User: The target is an ArnR1-like winged helix-turn-helix domain-containing protein from Nitrosopumilus ureiphilus.

Target sequence: MSKKGFYDIFEYLMKHESMYYNEILKYAQNNKIVDSRASITTMLNWMVSFGLLERHEITDVRPMRTKYNVSKKGQSALNKIKSVDL

Starting nanobody, numbered sequentially: QVQLQESGGGLVQAGGSLRLSCAASGRTSGLLAMGWFRQAPGKEREFVTAISWDSDYTNYADSVKGRFTISRDNAKNTAYLQMNSLKPEDTAVYYCAGLSITRRGGYRMDFYWGQGTQVTVSS

Backbone model:
């Protein structure tokens, strides 16, 4: 998977309070970050597993929708990386 | 450019314990987290646990909570997975995983994998 593309999606999510899966997919496709839905799903699952993102399932609509936000730990981790980068 | 070297694993009877180790080397300055995934025959690789490299954050899959404990030794760039009360359904190849963010012109996010370690739990 694209290493730069993973960061670009993470940073894009940092700029929004939350985003639905289809919005993230559209952003990635429009910017040619990844070439498949499966790649986006795998990347998001890894980011959730490592605690960078939180996943929320919206079950009161049909079909069910999933949205993501950058966790407080993900924000803190990125801020630490940027603060040592002089 | 991070290399992950795993050790530990093996065959153990149900109820037994094993400890896995994963040492990171190379360009580790951007390391944010380490953890384990596992893959049983005929199944997809699944998340087991992760630990933050610079905070007290940990995450465990529901199936291992209370039985597995992840820890780290930052001086050795090594994560440890203590697996207690092992069950036959824990049988899998366990893969150490690492996450880094680094800057070279722009920011990069990298996911790294170890070679895998077989864990077999007999009934």
């Amino acid at each position: 998977m694209s290493k730069k593309g993973f960061y670009d999606i993470f940073e894009y999510l940092m700029k929004h309070e939350s985003m639905y899966y289809n919005e993230i997919l559209k952003y990635a496709q429009n910017n040619k970050i990844v070439d498949s839905r499966a790649s986006i799903t795998t990347m998001l699952n890894w980011m959730v597993s490592f605690g960078l993102l939180e996943r929320h399932e919206i079950t009161d609509v049909r079909p069910m929708r999933t949205k993501y936000n950058v966790s407080k730990k993900g924000q803190s981790a990125l801020n630490k990386i940027k603060s040592v980068d002089l | 450019q991070v290399q992950l070297q795993e050790s530990g694993g093996g065959l153990v009877q149900a109820g037994g314990s094993l400890r896995l180790s994963c040492a990171a080397s190379g360009r580790t300055s951007g390391l944010l987290a380490m953890g384990w995934f596992r893959q049983a025959p005929g199944k997809e690789r699944e998340f087991v646990t992760a630990i933050s490299w610079d905070s007290d954050y940990t995450n465990y899959a529901d199936s291992v909570k209370g039985r597995f404990t992840i820890s780290r030794d930052n001086a050795k760039n090594t994560a440890y997975l203590q697996m207690n009360s092992l069950k036959p359904e824990d049988t899998a190849v366990y893969y150490c995983a690492g996450l880094s963010i680094t800057r070279r012109g722009g920011y990069r996010m990298d996911f790294y994998w170890g070679q895998g370690t077989q864990v077999t739990v007999s009934s």

Reply: All structures and outcomes here are computed predictions, with no binding measurements behind them.

User: The first round is F111R, in the binder's CDR3, where Phe111 rests against target Phe6, Trp46 and Phe50. Is the variant predicted to outperform the starting sequence?

Reply: Yes, it is predicted to bind better, and it becomes the parent sequence. Arg111 keeps only target Trp46, which binder Ala97 and Leu99 now also reach. Arginine may suit this spot because its flat, charged tip can lie against an indole ring.

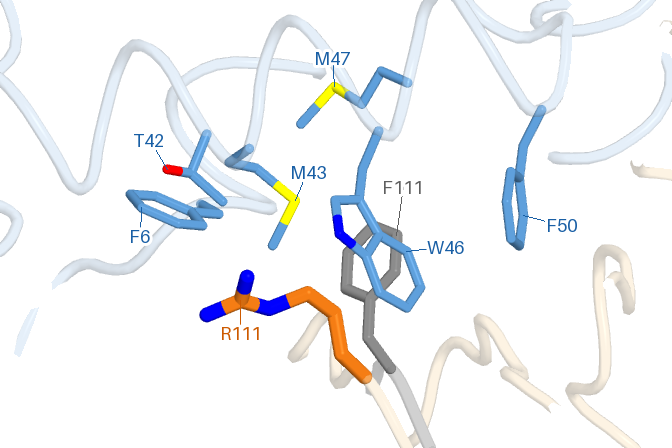
F111R near target Phe6, Trp46 and Phe50, with the old side chain gray, the new one orange and target residues blue. Each close-up shows one of several predicted models, with close polar atoms joined by dashes; some don't hold up in repeat predictions, and the text doesn't count them.

User: Binder Tyr107, also in CDR3, touches target Tyr7, Lys82 and Leu86. Does Y107N gain or lose predicted affinity?

Reply: It loses predicted affinity, so the parent sequence stays. Asn107 gives up those contacts for a backbone-to-backbone hydrogen bond with target Gly5. A short polar side chain probably leaves this largely hydrophobic patch uncovered.

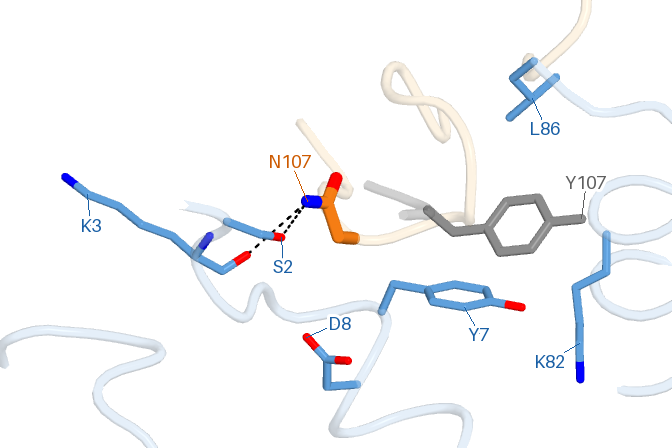
Y107N with target Tyr7, Lys82 and Leu86.

User: Is Y107M, replacing that same tyrosine, predicted to be harmful or helpful?

Reply: Helpful, apparently, and it is carried forward. Met107 retains target Tyr7 and Leu86, though not Lys82. The patch seems to favor a hydrophobic side chain, and flexible methionine may fit it more easily than a rigid ring.

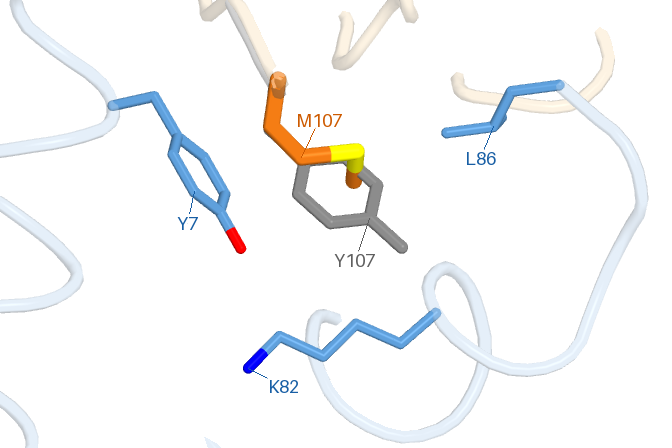
Y107M beside target Tyr7, Lys82 and Leu86.

User: Binder Gly30, in CDR1, just grazes target Ile81 and Leu86. Might G30Q be expected to bind more poorly?

Reply: Yes, much poorer binding is expected, and the change is dropped. Gln30 lies against target Ile81, while the binder's CDR2 loses contacts with target Ser49, Phe50 and Lys73. The loop may need glycine's small size or backbone freedom.

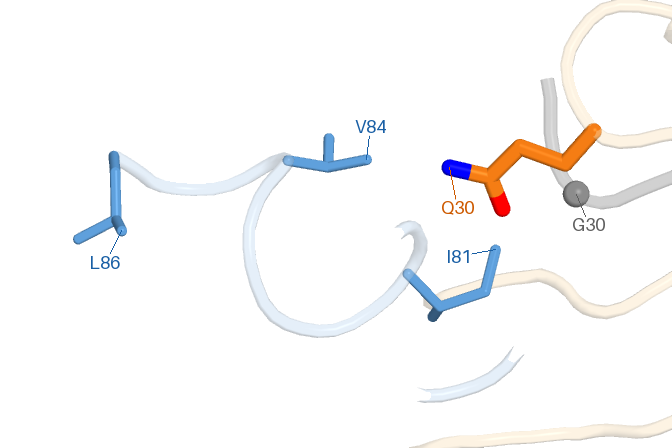
G30Q near target Ile81, Val84 and Leu86.

User: In the parent sequence, Arg111 now touches target Met43 and Trp46. True or false: R111I weakens predicted binding.

Reply: True, it is modelled as weaker, so arginine stays. Ile111 keeps target Trp46 and adds Phe50 but loses Met43, and some CDR2 contacts disappear. Since arginine also beats phenylalanine, hydrophobicity alone is probably not what this position needs.

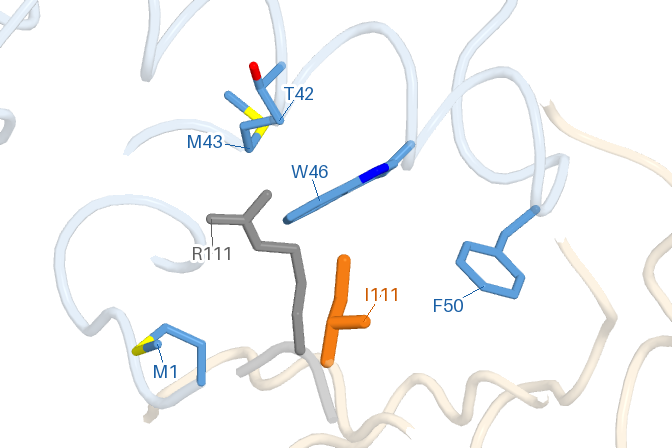
R111I with target Met43, Trp46 and Phe50.

User: Binder Ser29, in CDR1, brushes target Ile81, Val84, Asp85 and Leu86. Does S29Y outperform the parent sequence in the predictions?

Reply: No, it is predicted to underperform and is discarded. Tyr29 only skims target Ile81, and binder Met107 loses target Leu86. The ring may disturb the target's C-terminal tail without finding a surface of its own.

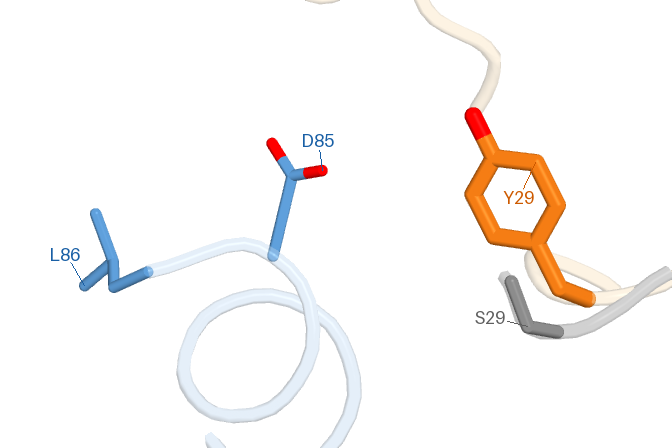
S29Y near target Asp85 and Leu86.

User: This round combines S55A in CDR2 with G98N in CDR3. Binder Ser55 touches target Lys73, and Gly98 lightly meets target Trp46 and Phe50. Is predicted affinity gained or lost?

Reply: Predicted affinity falls sharply, and neither change is kept. No reliable binding arrangement emerges, so there are no new contacts to read. Asparagine might crowd the space beside the target's aromatic rings, but the pair cannot show which change is responsible.

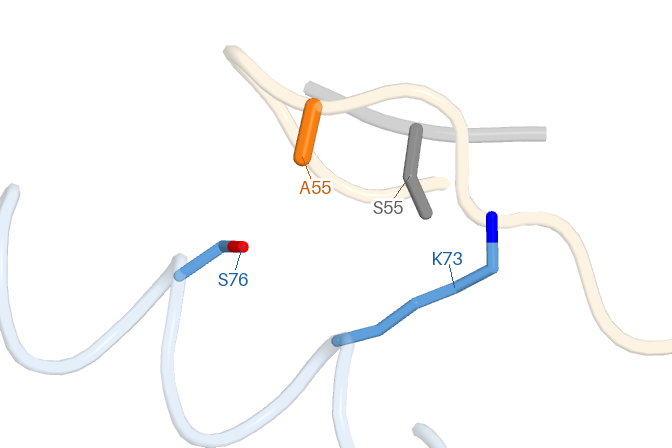
S55A, one of the two changes, with target Lys73 and Ser76.

User: Binder Ile101, in CDR3, sits against target Tyr7 and Ile81. Is I101Y harmful or helpful to modelled binding?

Reply: Very harmful, apparently, so it is dropped. Tyr101 keeps target Ile81 but loses Tyr7, and binder Leu99 loses target Leu52. A new salt bridge from binder Arg103 to target Asp85 does not compensate. The ring is probably too bulky for isoleucine's place.

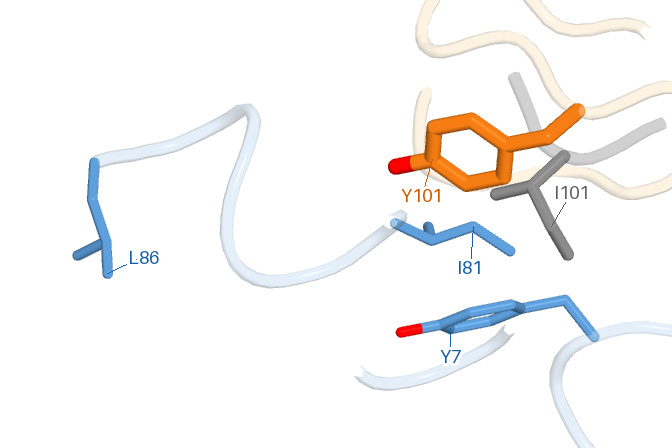
I101Y among target Tyr7, Ile81 and Leu86.

User: Binder Asp54, in CDR2, has only faint contact with target Ala77 and Lys80. Might D54N be expected to bind more poorly?

Reply: No, predicted binding is similar, and the parent sequence stands. Asn54 makes a backbone-mediated hydrogen bond with target Lys80, while binder Tyr57 loses its bond to the backbone of target Ser49. The negative charge seems dispensable here.

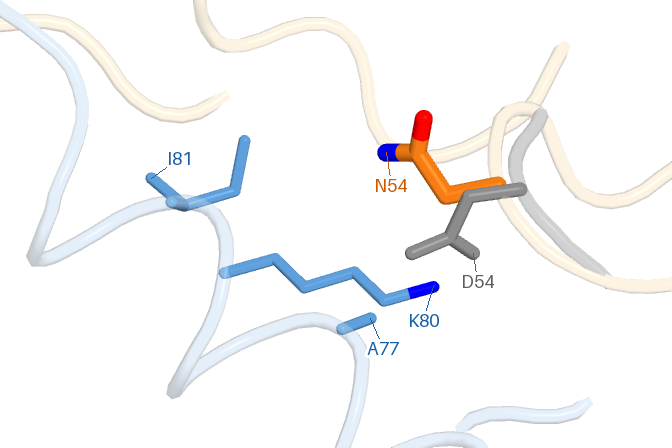
D54N beside target Ala77, Lys80 and Ile81.

User: L32I in CDR1 comes with Y112F in CDR3. Binder Leu32 contacts target Ile81, and Tyr112 grazes target Trp46. True or false: the pair weakens predicted binding.

Reply: True, it is predicted to be far weaker, and both changes are dropped. Ile32 touches target Leu52 and Ile81, Phe112 has no lasting contact, and binder Met107 loses target Leu86. These contacts do not explain so large a fall, and neither change can be singled out.

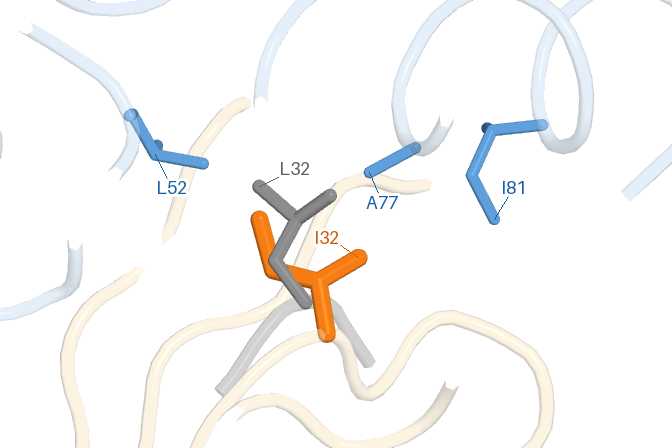
L32I, one of the two changes, with target Leu52, Ala77 and Ile81.

User: Back to binder Ile101, against target Tyr7 and Ile81. Is I101T predicted to outperform the parent sequence?

Reply: No, it falls far short in the predictions and is not kept. Thr101 holds target Tyr7 but loses Ile81. Threonine is branched like isoleucine, but is probably too short and polar to span both residues.

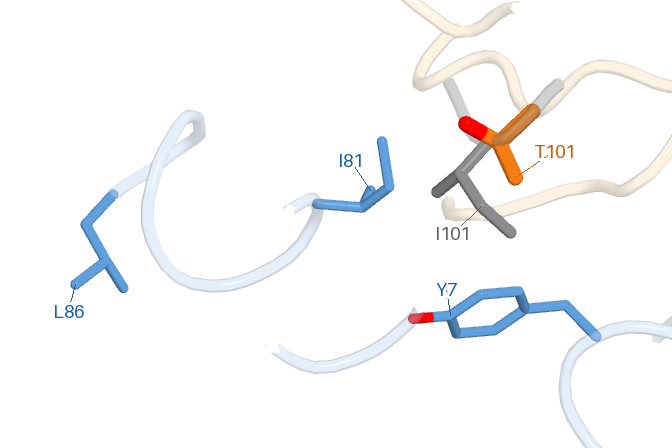
I101T among target Tyr7, Ile81 and Leu86.

User: Binder Arg103, in CDR3, now only brushes target Leu86. Does R103E gain or lose predicted affinity?

Reply: Neither; predicted affinity is about the same, and the parent sequence stays. Glu103 has no persistent target contact. Tolerating a charge reversal suggests that this position contributes little, despite the nearby target Asp85.

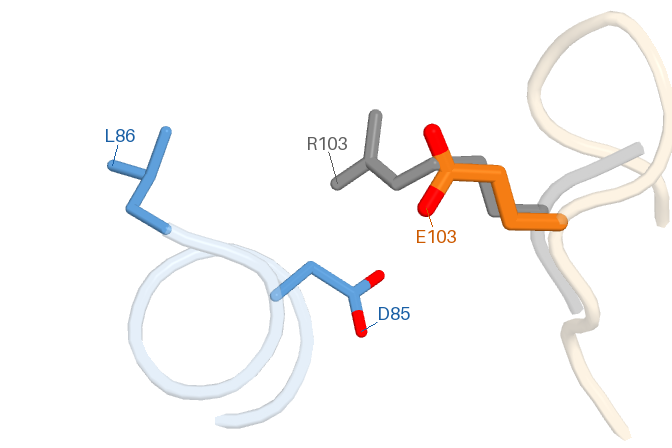
R103E near target Asp85 and Leu86.

User: Is L32K alone, replacing the binder leucine that touches target Ile81, predicted to be harmful or helpful?

Reply: Severely harmful, apparently, and it is discarded. The variant has no dependable modelled placement on the target. A plausible reason is the cost of burying a charge against a hydrophobic surface.

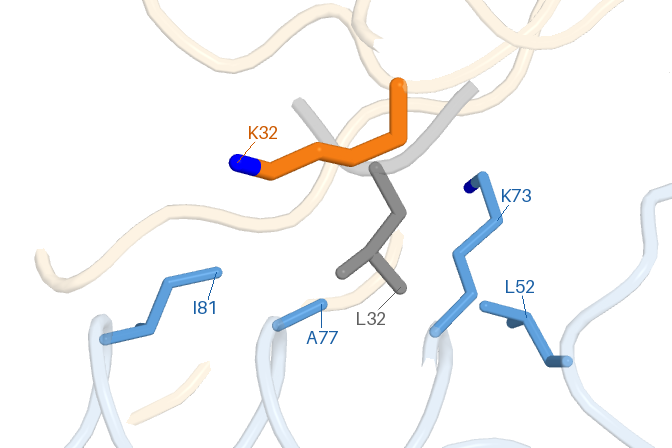
L32K with target Leu52, Lys73, Ala77 and Ile81.

User: Might D54V, at the binder aspartate that skims target Ala77 and Lys80, be expected to bind more poorly?

Reply: No, binding should be similar, so the parent sequence is unchanged. Val54 nestles against target Ala77 and Ile81 and makes a backbone-mediated hydrogen bond with Lys80. Acidic, neutral polar and hydrophobic residues all fare alike, suggesting a permissive edge position.

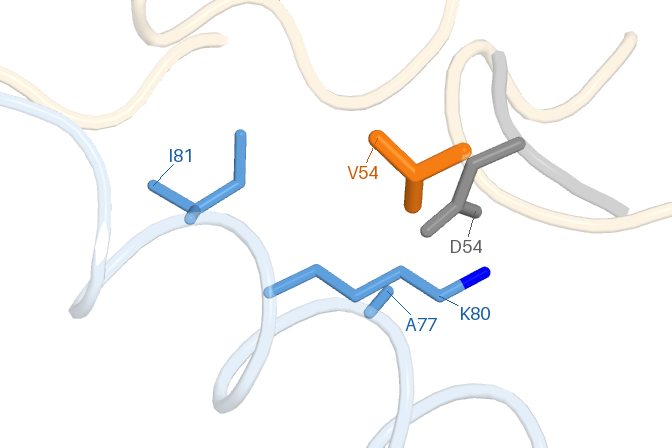
D54V beside target Ala77, Lys80 and Ile81.

User: True or false: I101Q, replacing the binder isoleucine against target Tyr7 and Ile81, weakens predicted binding.

Reply: True, predicted binding is much weaker, and isoleucine stays. No trustworthy arrangement of the complex is found. Together with tyrosine and threonine, glutamine suggests that this site needs both the size and the nonpolar character of isoleucine.

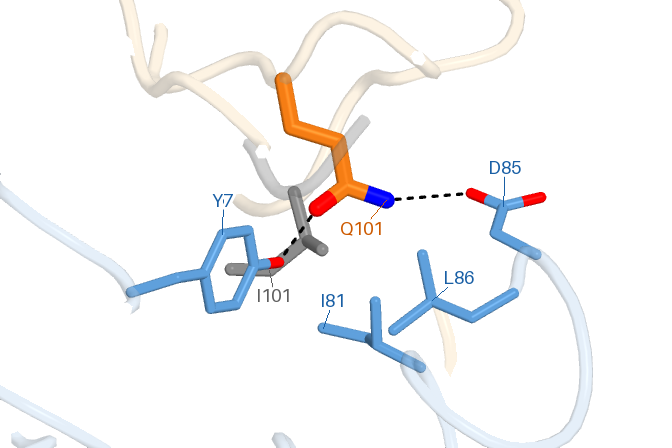
I101Q with target Tyr7, Ile81, Asp85 and Leu86.

User: Binder Tyr57, in CDR2, hydrogen-bonds to the backbone of target Ser49 and touches Phe50, Gly51 and Lys73. Is Y57P predicted to outperform the parent sequence?

Reply: No, they are predicted to perform alike, and tyrosine stays. Pro57 makes no sustained contact, but binder Thr58 reaches target Phe50, Trp53 reaches target Lys80, and Leu32 reaches target Ala77. Neighbors may compensate, so a well-connected residue is not necessarily essential.

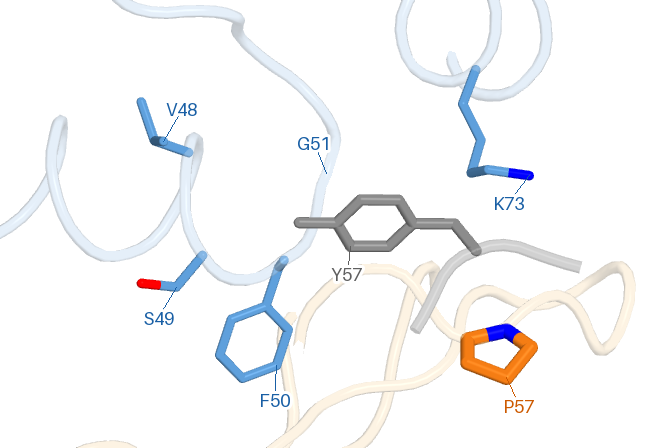
Y57P near target Ser49, Phe50, Gly51 and Lys73.

User: This round pairs A33G in CDR1 with M109L in CDR3. Binder Ala33 touches target Phe50, and Met109 sits among target Phe6, Tyr7, Phe10, Met43 and Met47. Is predicted affinity gained or lost?

Reply: Predicted affinity is gained, and both changes enter the parent sequence. Leu109 touches the same target residues as methionine, while Gly33 only grazes target Phe50. Leucine may fill the hydrophobic pocket with less flexibility to lose, or glycine may relieve crowding. The contacts do not settle which change helps.

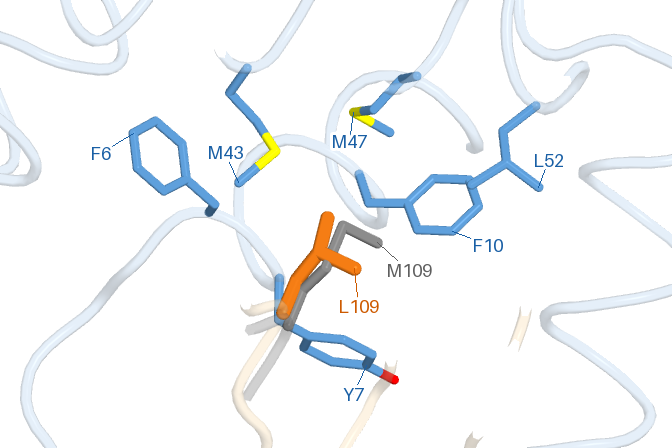
M109L, one of the two changes, among target Phe6, Tyr7, Phe10, Met43 and Met47.

User: Binder Gly33 now lies lightly against target Phe50. Is G33L harmful or helpful in the predictions?

Reply: Strongly harmful, apparently, so glycine stays. Leu33 contacts target Phe50 and Leu52, but the binder shifts. Its Asp56 loses a salt bridge with target Lys73, and its Tyr57 loses a hydrogen bond to the backbone of target Val48. Leucine probably takes more room than this spot offers.

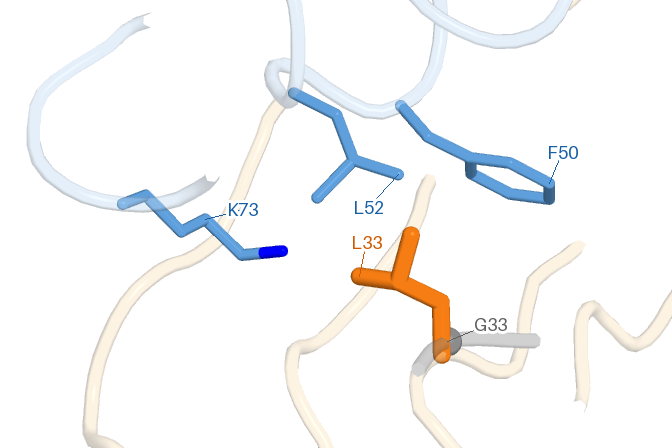
G33L with target Phe50, Leu52 and Lys73.

User: Might R111N, replacing the binder arginine against target Met43 and Trp46, be expected to bind more poorly?

Reply: Yes, poorer binding is expected, and the change is dropped. Asn111 keeps target Trp46 and hydrogen-bonds to the backbone of Met1, but loses Met43. Polarity alone seems insufficient too, so arginine's advantage may come from its reach and charge.

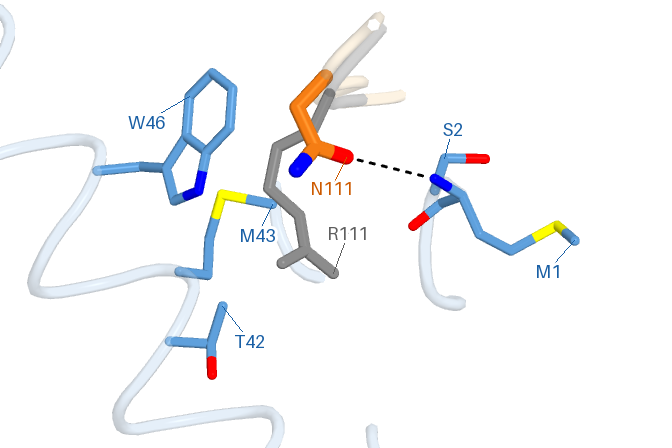
R111N with target Met1, Met43 and Trp46.

User: Which design is best overall, and what does this target want from a binder?

Reply: The best carries A33G, Y107M, M109L and F111R. It is predicted to bind far better than the starting nanobody, with a confidently modelled interface.

Its sequence: QVQLQESGGGLVQAGGSLRLSCAASGRTSGLLGMGWFRQAPGKEREFVTAISWDSDYTNYADSVKGRFTISRDNAKNTAYLQMNSLKPEDTAVYYCAGLSITRRGGMRLDRYWGQGTQVTVSS

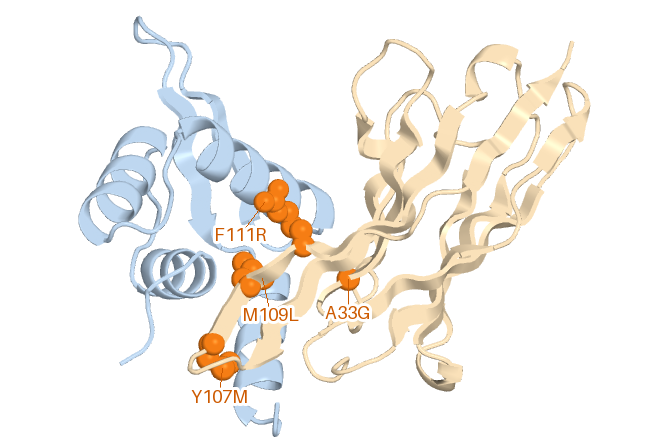
The final complex, with the target pale blue, the binder pale orange and side chains that differ from the start as orange spheres.

The predictions favor a closely fitted, mostly hydrophobic CDR3. Binder Leu109 occupies the pocket of target Phe6, Tyr7, Phe10, Met43 and Met47, although its benefit is seen only together with Gly33. Ile101 spans target Tyr7 and Ile81, and flexible Met107 covers target Tyr7 and Leu86. At binder position 111, beside target Met43 and Trp46, arginine is preferred to phenylalanine, isoleucine and asparagine.

Binder Phe37, Ala97, Leu99 and Trp113 also surround target Trp46, and binder Ala50 and Leu99 meet target Phe50, though no round tests these positions. CDR2 adds hydrogen bonds to the target backbone at Val48 and Ser49, and salt bridges to target Lys73 and Lys80. Even so, binder positions 54 and 57 tolerate the changes tried, as does 103 in CDR3.

The predictions favor keeping binder positions 29, 30 and 33 small, and avoiding lysine at 32, asparagine at 107, and bulky or polar replacements at 101. Fit appears to matter more on this target than simply adding contacts.